The target is a DNA-binding transcriptional regulator of the XRE family from Micrococcales, possibly one domain of the full protein. Its site is a largely helical surface, rich in arginine and acidic residues.

Target sequence: MTPQDDAPTTRKPALWRELVGEQLRGRRESRDESLRSVAKRAGVSPQYLSEVERGIKEPSSEILAAIGASLDASLLDLTAGVARRLHGDAVAARRGEYRLAA

The binder is a nanobody, numbered sequentially along its chain rather than by an antibody scheme.

Starting sequence: QVQLVESGGGLAQAGGSLRLSCAASGRIDSNYVMAWFRQPPGKEREFVAAGSGSLGITYYADSVKGRFTISRDNAKNTVYLQMNSLKPEDTAVYYCAANRRYSFKKTEGYDYWGQGTQVTVSS

Backbone model:
């Protein structure tokens, strides 16, 4: 171990679209459903859903609700999931595993 | 270094129960998906159960639904598999696995693996 190995890893704070996107992707994958199947139910293209899941696009509230409904996820489910993810990041940062950038 | 260490395997009778534990160390935190896979004798490794604390979701293979329960103690960084109503078909080496990409059932999505613990269910 060297002195440089003691420095915490720095992370850029996740954007809302990135956090909600991972909630949607995780829920789709936990249901073993394809992008095509979920996108059809939600009324979006598979490419658009993929971009939302990867945090490249920020969906409108209506589109987010439609995608969530296709995955049996309410707004409460999604926001609670984001909160739990952010809580986990805060705990990890407090333990010195990484540091969030300003 | 990241390590996953399984324990709690052994011999059980059909209809019995076992509880497996997987202690995680290193950078594995509450944002990781934690899962159990198993490899029956002479067969490929197969998915058993997975859970995500951040999603608030667990997912089970059809063959174990209603009999097995995955749970997690984030303070101890430990995941459990409670195995009830055991059948001889549950005989396998059980592996703990973890990833941060929110992959559930696909082995290719898991970055860290334990060494495995043997579960043997006799009739």
């Amino acid at each position: 171990m060297t002195p440089q190995d003691d420095a915490p890893t720095t992370r850029k704070p996740a954007l809302w679209r990135e956090l909600v996107g991972e909630q949607l992707r995780g829920r789709r994958e936990s249901r073993d459903e394809s992008l095509r199947s979920v996108a059809k139910r939600a009324g979006v293209s598979p490419q658009y859903l993929s971009e939302v899941e990867r945090g490249i696009k920020e969906p409108s509230s209506e589109i987010l609700a439609a995608i969530g409904a296709s995955l049996d996820a309410s707004l409460l489910d999604l926001t609670a999931g984001v909160a739990r993810r952010l809580h986990g990041d805060a705990v990890a940062a407090r333990r010195g595993e990484y540091r969030l950038a300003a | 270094q990241v390590q996953l260490v399984e324990s709690g395997g052994g011999l059980a009778q059909a209809g019995g129960s076992l509880r497996l534990s997987c202690a995680a160390s290193g950078r594995i935190d509450s944002n990781y998906v934690m899962a159990w896979f198993r490899q029956p004798p002479g067969k490929e490794r197969e998915f058993v159960a997975a859970g995500s604390g951040s999603l608030g979701i667990t997912y089970y293979a059809d063959s174990v639904k209603g009999r097995f329960t995955i749970s997690r103690d984030n303070a101890k960084n430990t995941v459990y598999l409670q195995m009830n109503s055991l059948k001889p078909e549950d005989t396998a080496v059980y592996y703990c696995a973890a990833n941060r990409r929110y992959s559930f059932k696909k082995t290719e999505g898991y970055d860290y693996w334990g060494q495995g613990t043997q579960v043997t269910v006799s009739s």

At the outset, the binder's CDR1 loop lies by the target's Arg85 and Asp89. CDR2 reaches from Arg84 to the helix bearing Gln23, Gly26, Arg27 and Ser30, and CDR3 also meets that helix. All structures and all effects of substitutions come from computational prediction, not measurement. Each trial alters the baseline, meaning the best binder so far.

Trial 1 changes Tyr59 to Glu in CDR2, and predicted affinity stays level. The tyrosine packs against the target's Ser30, which the glutamate only grazes. The binder's Tyr102 gains packing on target Gly26, while its Arg100 loses a salt bridge to target Asp89. The baseline stands.

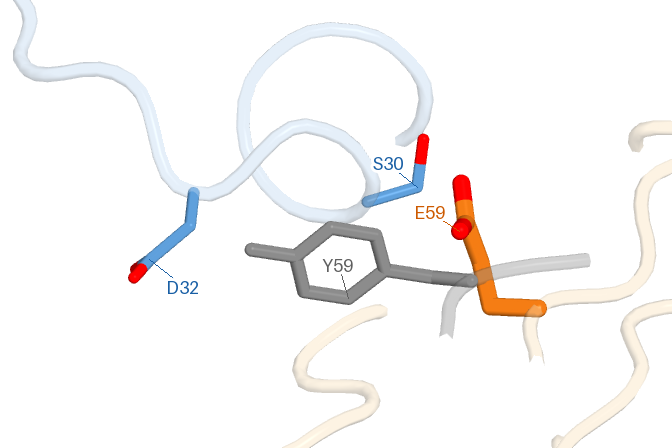
Tyr59 to Glu near Ser30 and Asp32, with the old side chain gray, the new one orange and target residues blue. The close-ups each come from a single predicted structure, whose polar contacts are dashed; only those that persist from model to model count as bonds in the text.

Trial 2 assesses Tyr59 to Asn, and modelled binding is far stronger than the baseline's. Packing on the target's Ser30 gives way to a hydrogen bond with its backbone, suggesting that a small amide suits this spot. The gain comes even though the binder's Lys105 loses its salt bridge to target Asp32. Asn59 is carried forward.

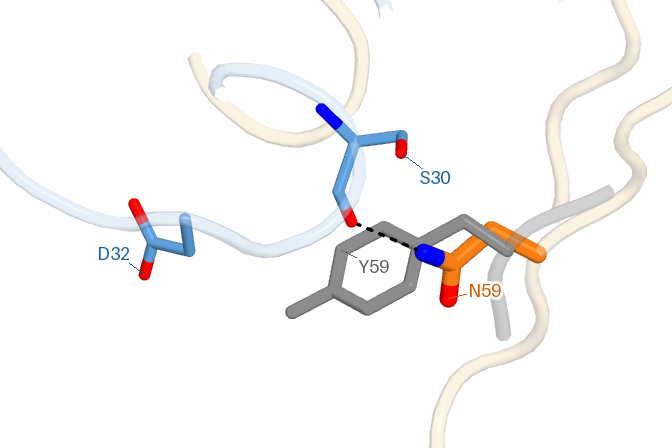
Tyr59 to Asn, with the target's Ser30 and Asp32.

Trial 3 pairs Ile57 to Ser in CDR2 with Arg101 to Trp in CDR3, a large predicted regression. In the baseline, Ile57 packs on the target's Arg27 and Ser30, and the backbone of Arg101 bonds to target Arg25. The variant cannot be placed reliably. Lost nonpolar surface, a bulky indole, or both could be responsible.

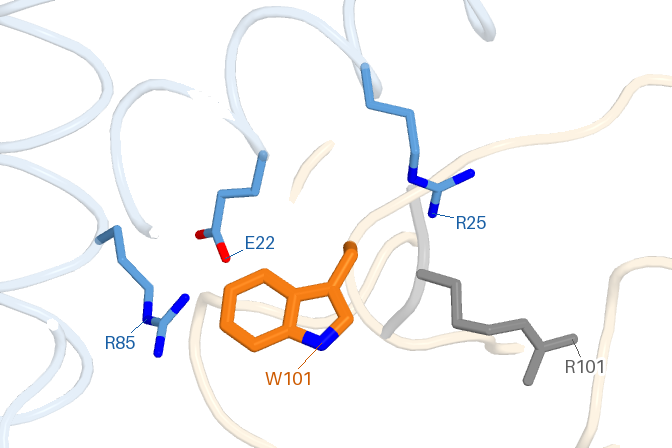
Arg101 to Trp, laid onto the earlier pose by the target's Glu22, Arg25 and Arg85.

In trial 4, Gly53 to Glu in CDR2 is predicted to bind better than the baseline. Both residues bond through their backbone to the target's Arg84, so contacts do not explain the gain. Glutamate may restrain a loop that glycine leaves flexible, or suit the arginine-rich surroundings. Glu53 joins the baseline.

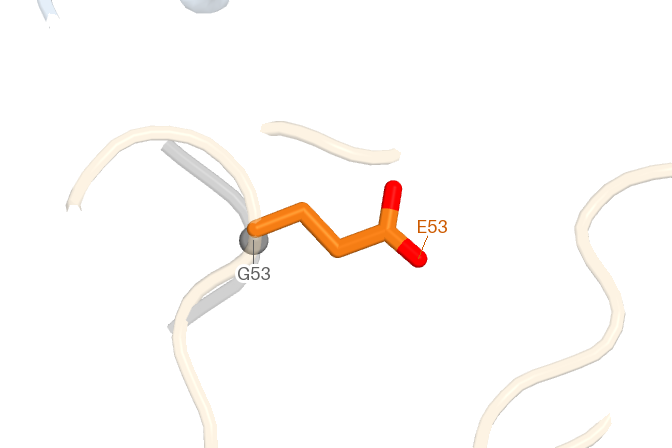
Gly53 to Glu, with no target residue close enough to be drawn.

Trial 5 changes Leu55 to Ile in CDR2, and computed affinity falls. Isoleucine still packs on the target's Gln23 and Gly26, but the backbone hydrogen bond to target Arg27 disappears. Branching next to the backbone may compromise the loop's fit against the helix. Leucine stays.

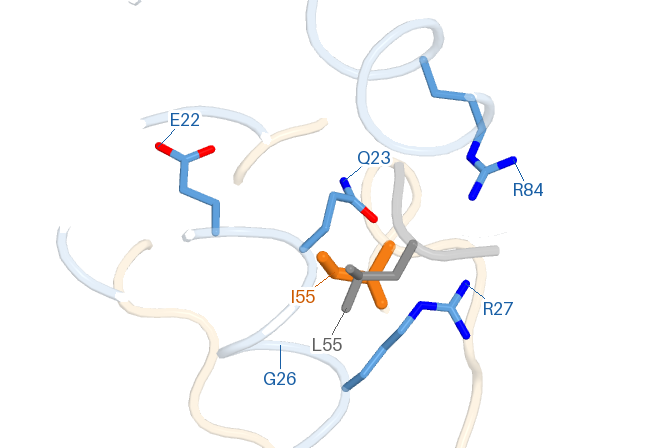
Leu55 to Ile among the target's Gln23, Gly26, Arg27 and Arg84.

Trial 6 examines Asn59 to Glu, with predicted binding on par with the baseline, so Asn59 remains. Glutamate packs on the target's Ser30 instead of bonding to its backbone, showing that this bond is dispensable here. Glutamate also tied with tyrosine before Glu53 was present, so its effect may depend on the rest of the loop.

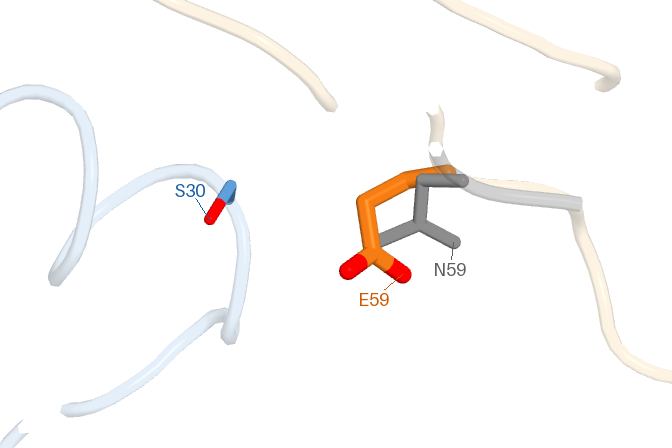
Asn59 to Glu beside the target's Ser30.

Trial 7 combines Ser54 to Asn in CDR2 with Phe104 to Leu in CDR3, a large step back in modelled binding. Asn54 adds a backbone bond to the target's Gln23 but gives up packing on Arg84, while Leu104 still packs on target Ser30. The pose shifts, and CDR1 loses packing on the target's Ala92 and Arg85. Neither substitution can be singled out.

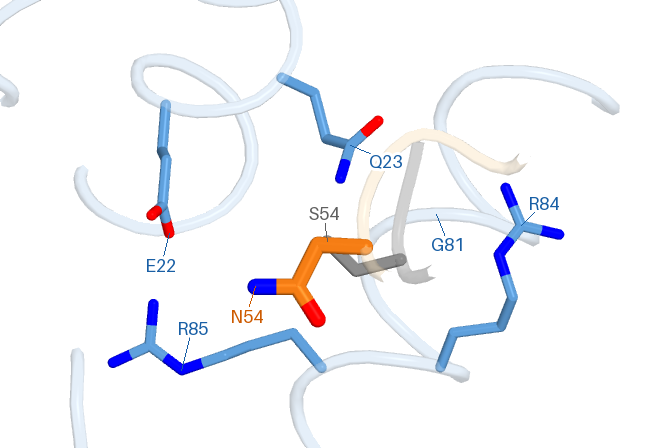
Ser54 to Asn near the target's Gln23, Arg84 and Arg85.

In trial 8, Ser54 to Thr together with Gly56 to Gln, both in CDR2, is expected to bind better than the baseline. Thr54 keeps the backbone bond to the target's Arg84 and the packing on Arg85, but no longer packs on Arg84. Gln56 now does, where glycine hardly reached. The binder's Leu55 trades its bond to Arg84 for packing on target Arg27. The loop plausibly fits more snugly, though the credit belongs to the pair, and both are kept.

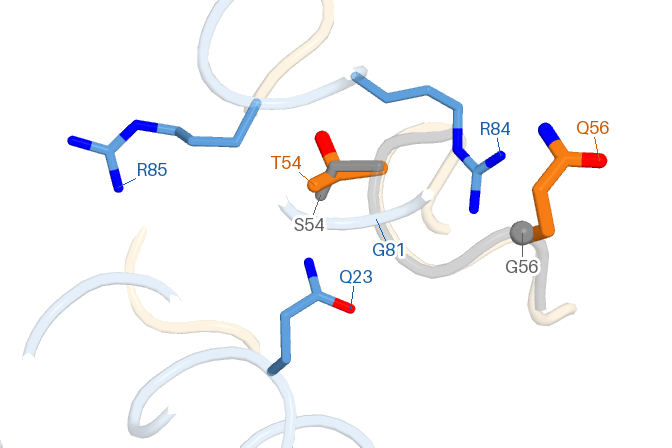
Ser54 to Thr and Gly56 to Gln by the target's Gln23, Arg84 and Arg85.

Trial 9 changes Asp29 to Ser in CDR1, and predicted affinity drops sharply. The aspartate packs on the target's Ala92, whereas the serine variant has no dependable pose. So modest a contact hardly explains the loss. The carboxylate may shape CDR1 or complement the target's positive charges.

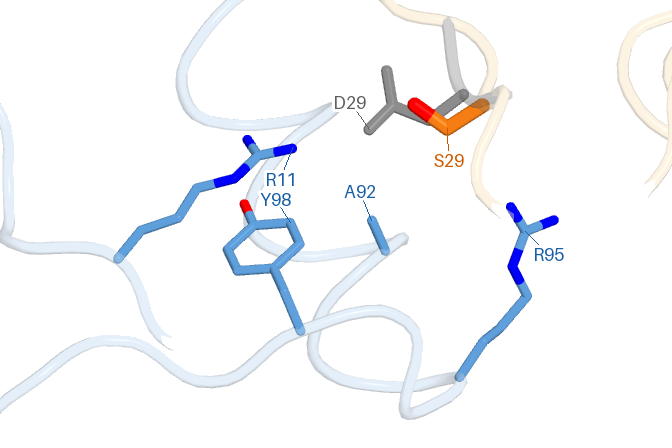
Asp29 to Ser, laid onto the earlier pose near the target's Arg11, Ala92 and Arg95.

Trial 10 assesses Glu53 to Gly with Gln56 to Ser, and computed binding is far weaker. Both original residues engage the target's Arg84, one through its backbone and one by packing, and the variant's placement is uncertain. Earlier designs dock with glycine at both positions, so the cause may lie in this particular combination of loop residues.

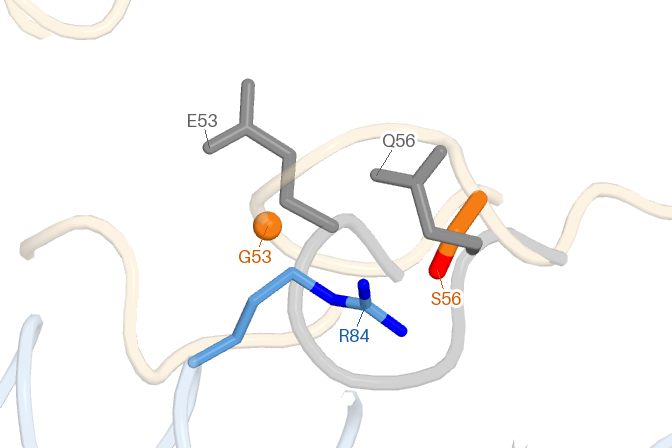
Glu53 to Gly and Gln56 to Ser, laid onto the earlier pose by the target's Arg84.

Trial 11 joins Asp29 to Asn with Arg101 to Lys, a major predicted setback. The pose moves, and neither new residue holds a consistent contact, so packing on the target's Ala92 and the bond to its Arg25 are gone. Asparagine preserves size and lysine preserves charge, yet even these conservative substitutions are not tolerated together.

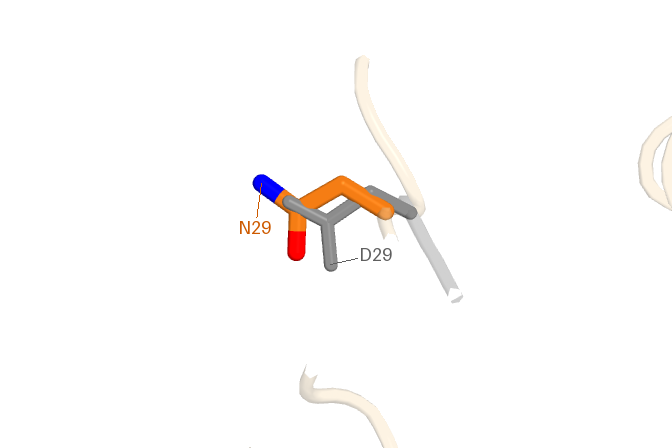
Asp29 to Asn, with the old binder laid onto the new pose and no target residue close enough to be drawn.

In trial 12, Asp29 to His is predicted to bind far worse than the baseline. Packing on the target's Ala92 again gives way to an unreliable pose. Replacements smaller and larger than aspartate both fare badly, and every one tried removes the negative charge, which suggests that the carboxylate matters.

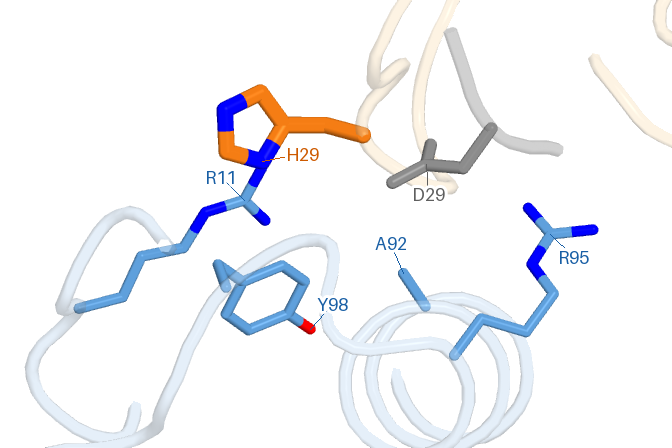
Asp29 to His, laid onto the earlier pose near the target's Arg11, Ala92 and Arg95.

Trial 13 changes Asn59 to His, and modelled affinity goes down. Histidine keeps the bond to the backbone of the target's Ser30 and adds packing there, so the contacts do not account for the decline. Since tyrosine also trails asparagine, a ring may fit this position less well than a flexible polar side chain.

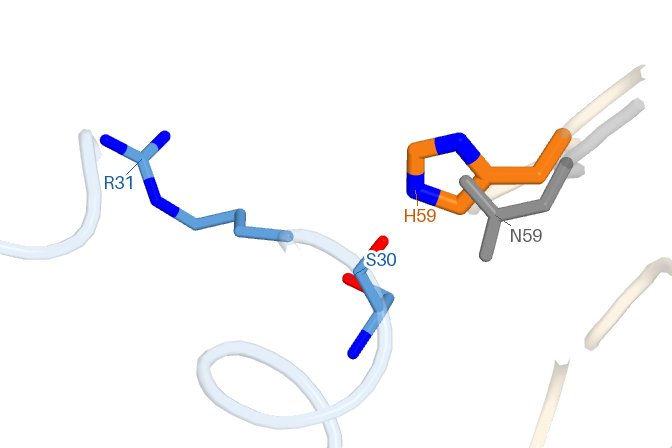
Asn59 to His beside the target's Ser30 and Arg31.

Trial 14 examines Leu55 to Tyr, whose predicted binding is weaker than the baseline's. Tyrosine gains a hydrogen bond to the target's Glu22 and packs on Glu22 and Gly81, but abandons packing on Gly26 and Arg27. The binder's Ile57 also loses its hold on target Ser30. Taken with the isoleucine result, this suggests that leucine's shape matters more than additional contacts.

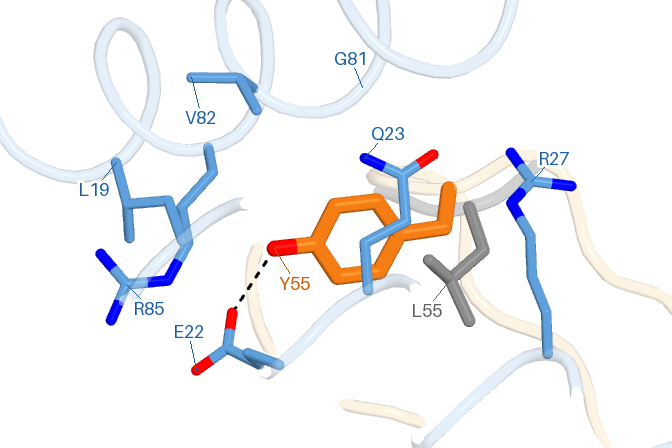
Leu55 to Tyr among the target's Glu22, Gln23, Arg27 and Gly81.

Trial 15 changes the binder's Arg27 to Asn in CDR1, with no appreciable difference in predicted binding. The arginine only brushes the target's Glu97, and the asparagine finds no lasting partner. The position appears peripheral, and the baseline is unchanged.

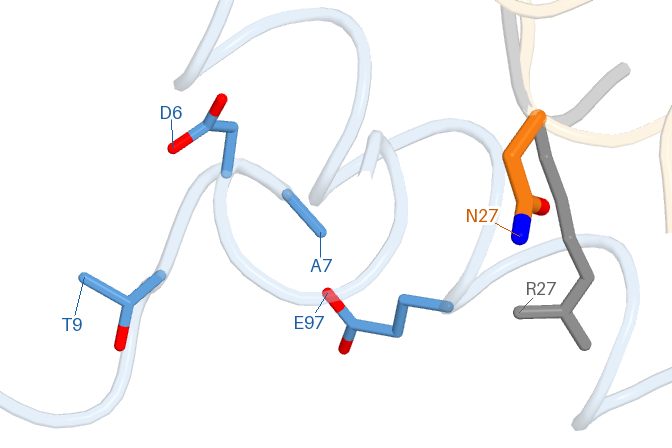
The binder's Arg27 to Asn near the target's Thr9 and Glu97.

In trial 16, Asn31 to Tyr in CDR1 is computed to bind much worse than the baseline. Asparagine hydrogen-bonds to the backbone of the target's Arg85 and to Asp89. Tyrosine still packs on Arg85 and bonds to it, but loses both the backbone bond and the link to Asp89. A long aromatic side chain probably cannot reproduce the short amide's bridge.

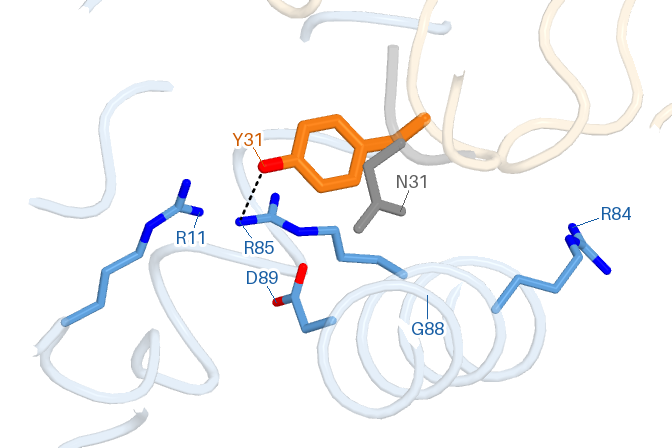
Asn31 to Tyr by the target's Arg85, Gly88 and Asp89.

Trial 17 pairs Glu53 to Gly with Tyr102 to Phe in CDR3, and predicted affinity falls steeply. In the baseline, the backbone of Glu53 bonds to the target's Arg84, and Tyr102 packs on target Glu22 and Gly26. The variant yields no trustworthy pose. Glu53 to Gly also features in trial 10, casting suspicion on it, but the missing hydroxyl could matter too.

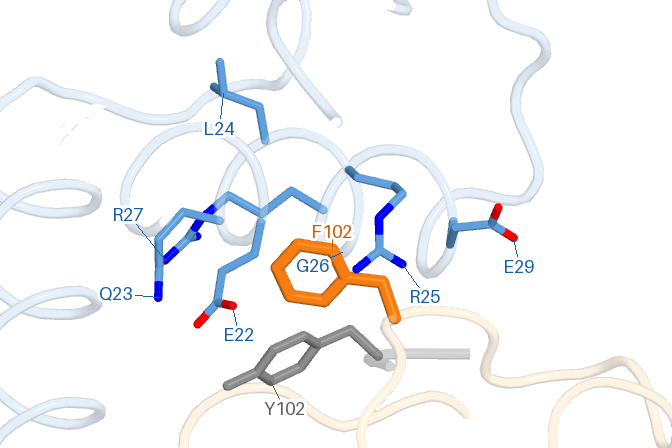
Tyr102 to Phe, laid onto the earlier pose by the target's Glu22, Arg25 and Gly26.

Trial 18 assesses Phe104 to Thr, and modelled binding is far weaker. Phenylalanine packs on the target's Ser30, whereas threonine packs on and bonds to target Glu29. The pose shifts, and the binder's Ile57, Arg101 and Tyr102 all lose contacts with that helix. The ring may help seat the loops, a reading consistent with the shift in the Leu104 variant.

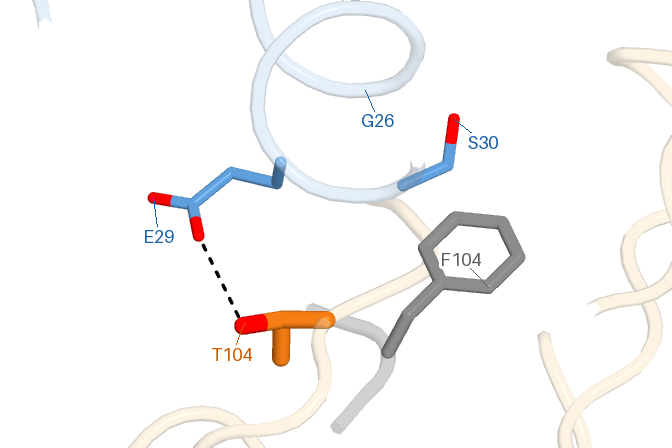
Phe104 to Thr near the target's Gly26, Glu29 and Ser30.

The best design overall is that of trial 8, carrying Gly53 to Glu, Ser54 to Thr, Gly56 to Gln and Tyr59 to Asn, all in CDR2. It is predicted to bind far better than the start, with a confidently modelled interface.

Final sequence: QVQLVESGGGLAQAGGSLRLSCAASGRIDSNYVMAWFRQPPGKEREFVAAGSETLQITNYADSVKGRFTISRDNAKNTVYLQMNSLKPEDTAVYYCAANRRYSFKKTEGYDYWGQGTQVTVSS

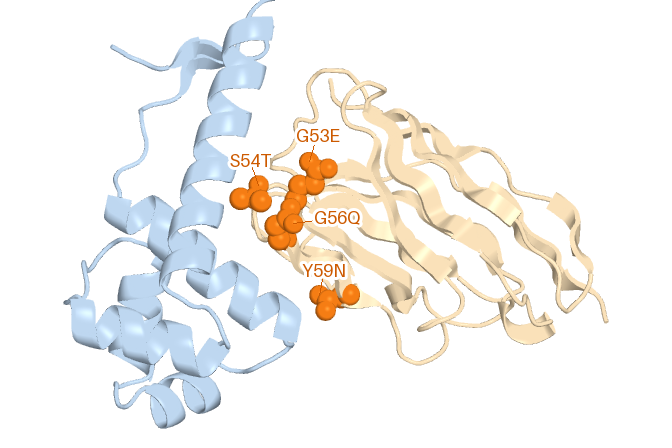
The final complex, with the target pale blue, the binder pale orange and side chains that differ from the start as orange spheres.

The predictions favor a binder that spans the target's Glu22 to Ser30 helix and its patch from Arg84 to Ala92. Against the helix, they favor leucine at binder position 55, phenylalanine at 104 and a non-aromatic polar residue at 59, with asparagine best supported. Ile57, Arg101 and Tyr102 also lie there and seem worth retaining, although they are only altered in pairs.

Around the target's Arg84 and Arg85, the predictions favor glutamate at binder position 53 and the Thr54 and Gln56 pair. CDR1 does best with aspartate at 29 and a short amide at 31, which shares the target's Asp89 with the binder's untested Arg100. Binder position 27 appears more forgiving. The changes to avoid are removing the charge at 29, putting rings at 31, 55 or 59, branching next to the backbone at 55, and shrinking the side chain at 104.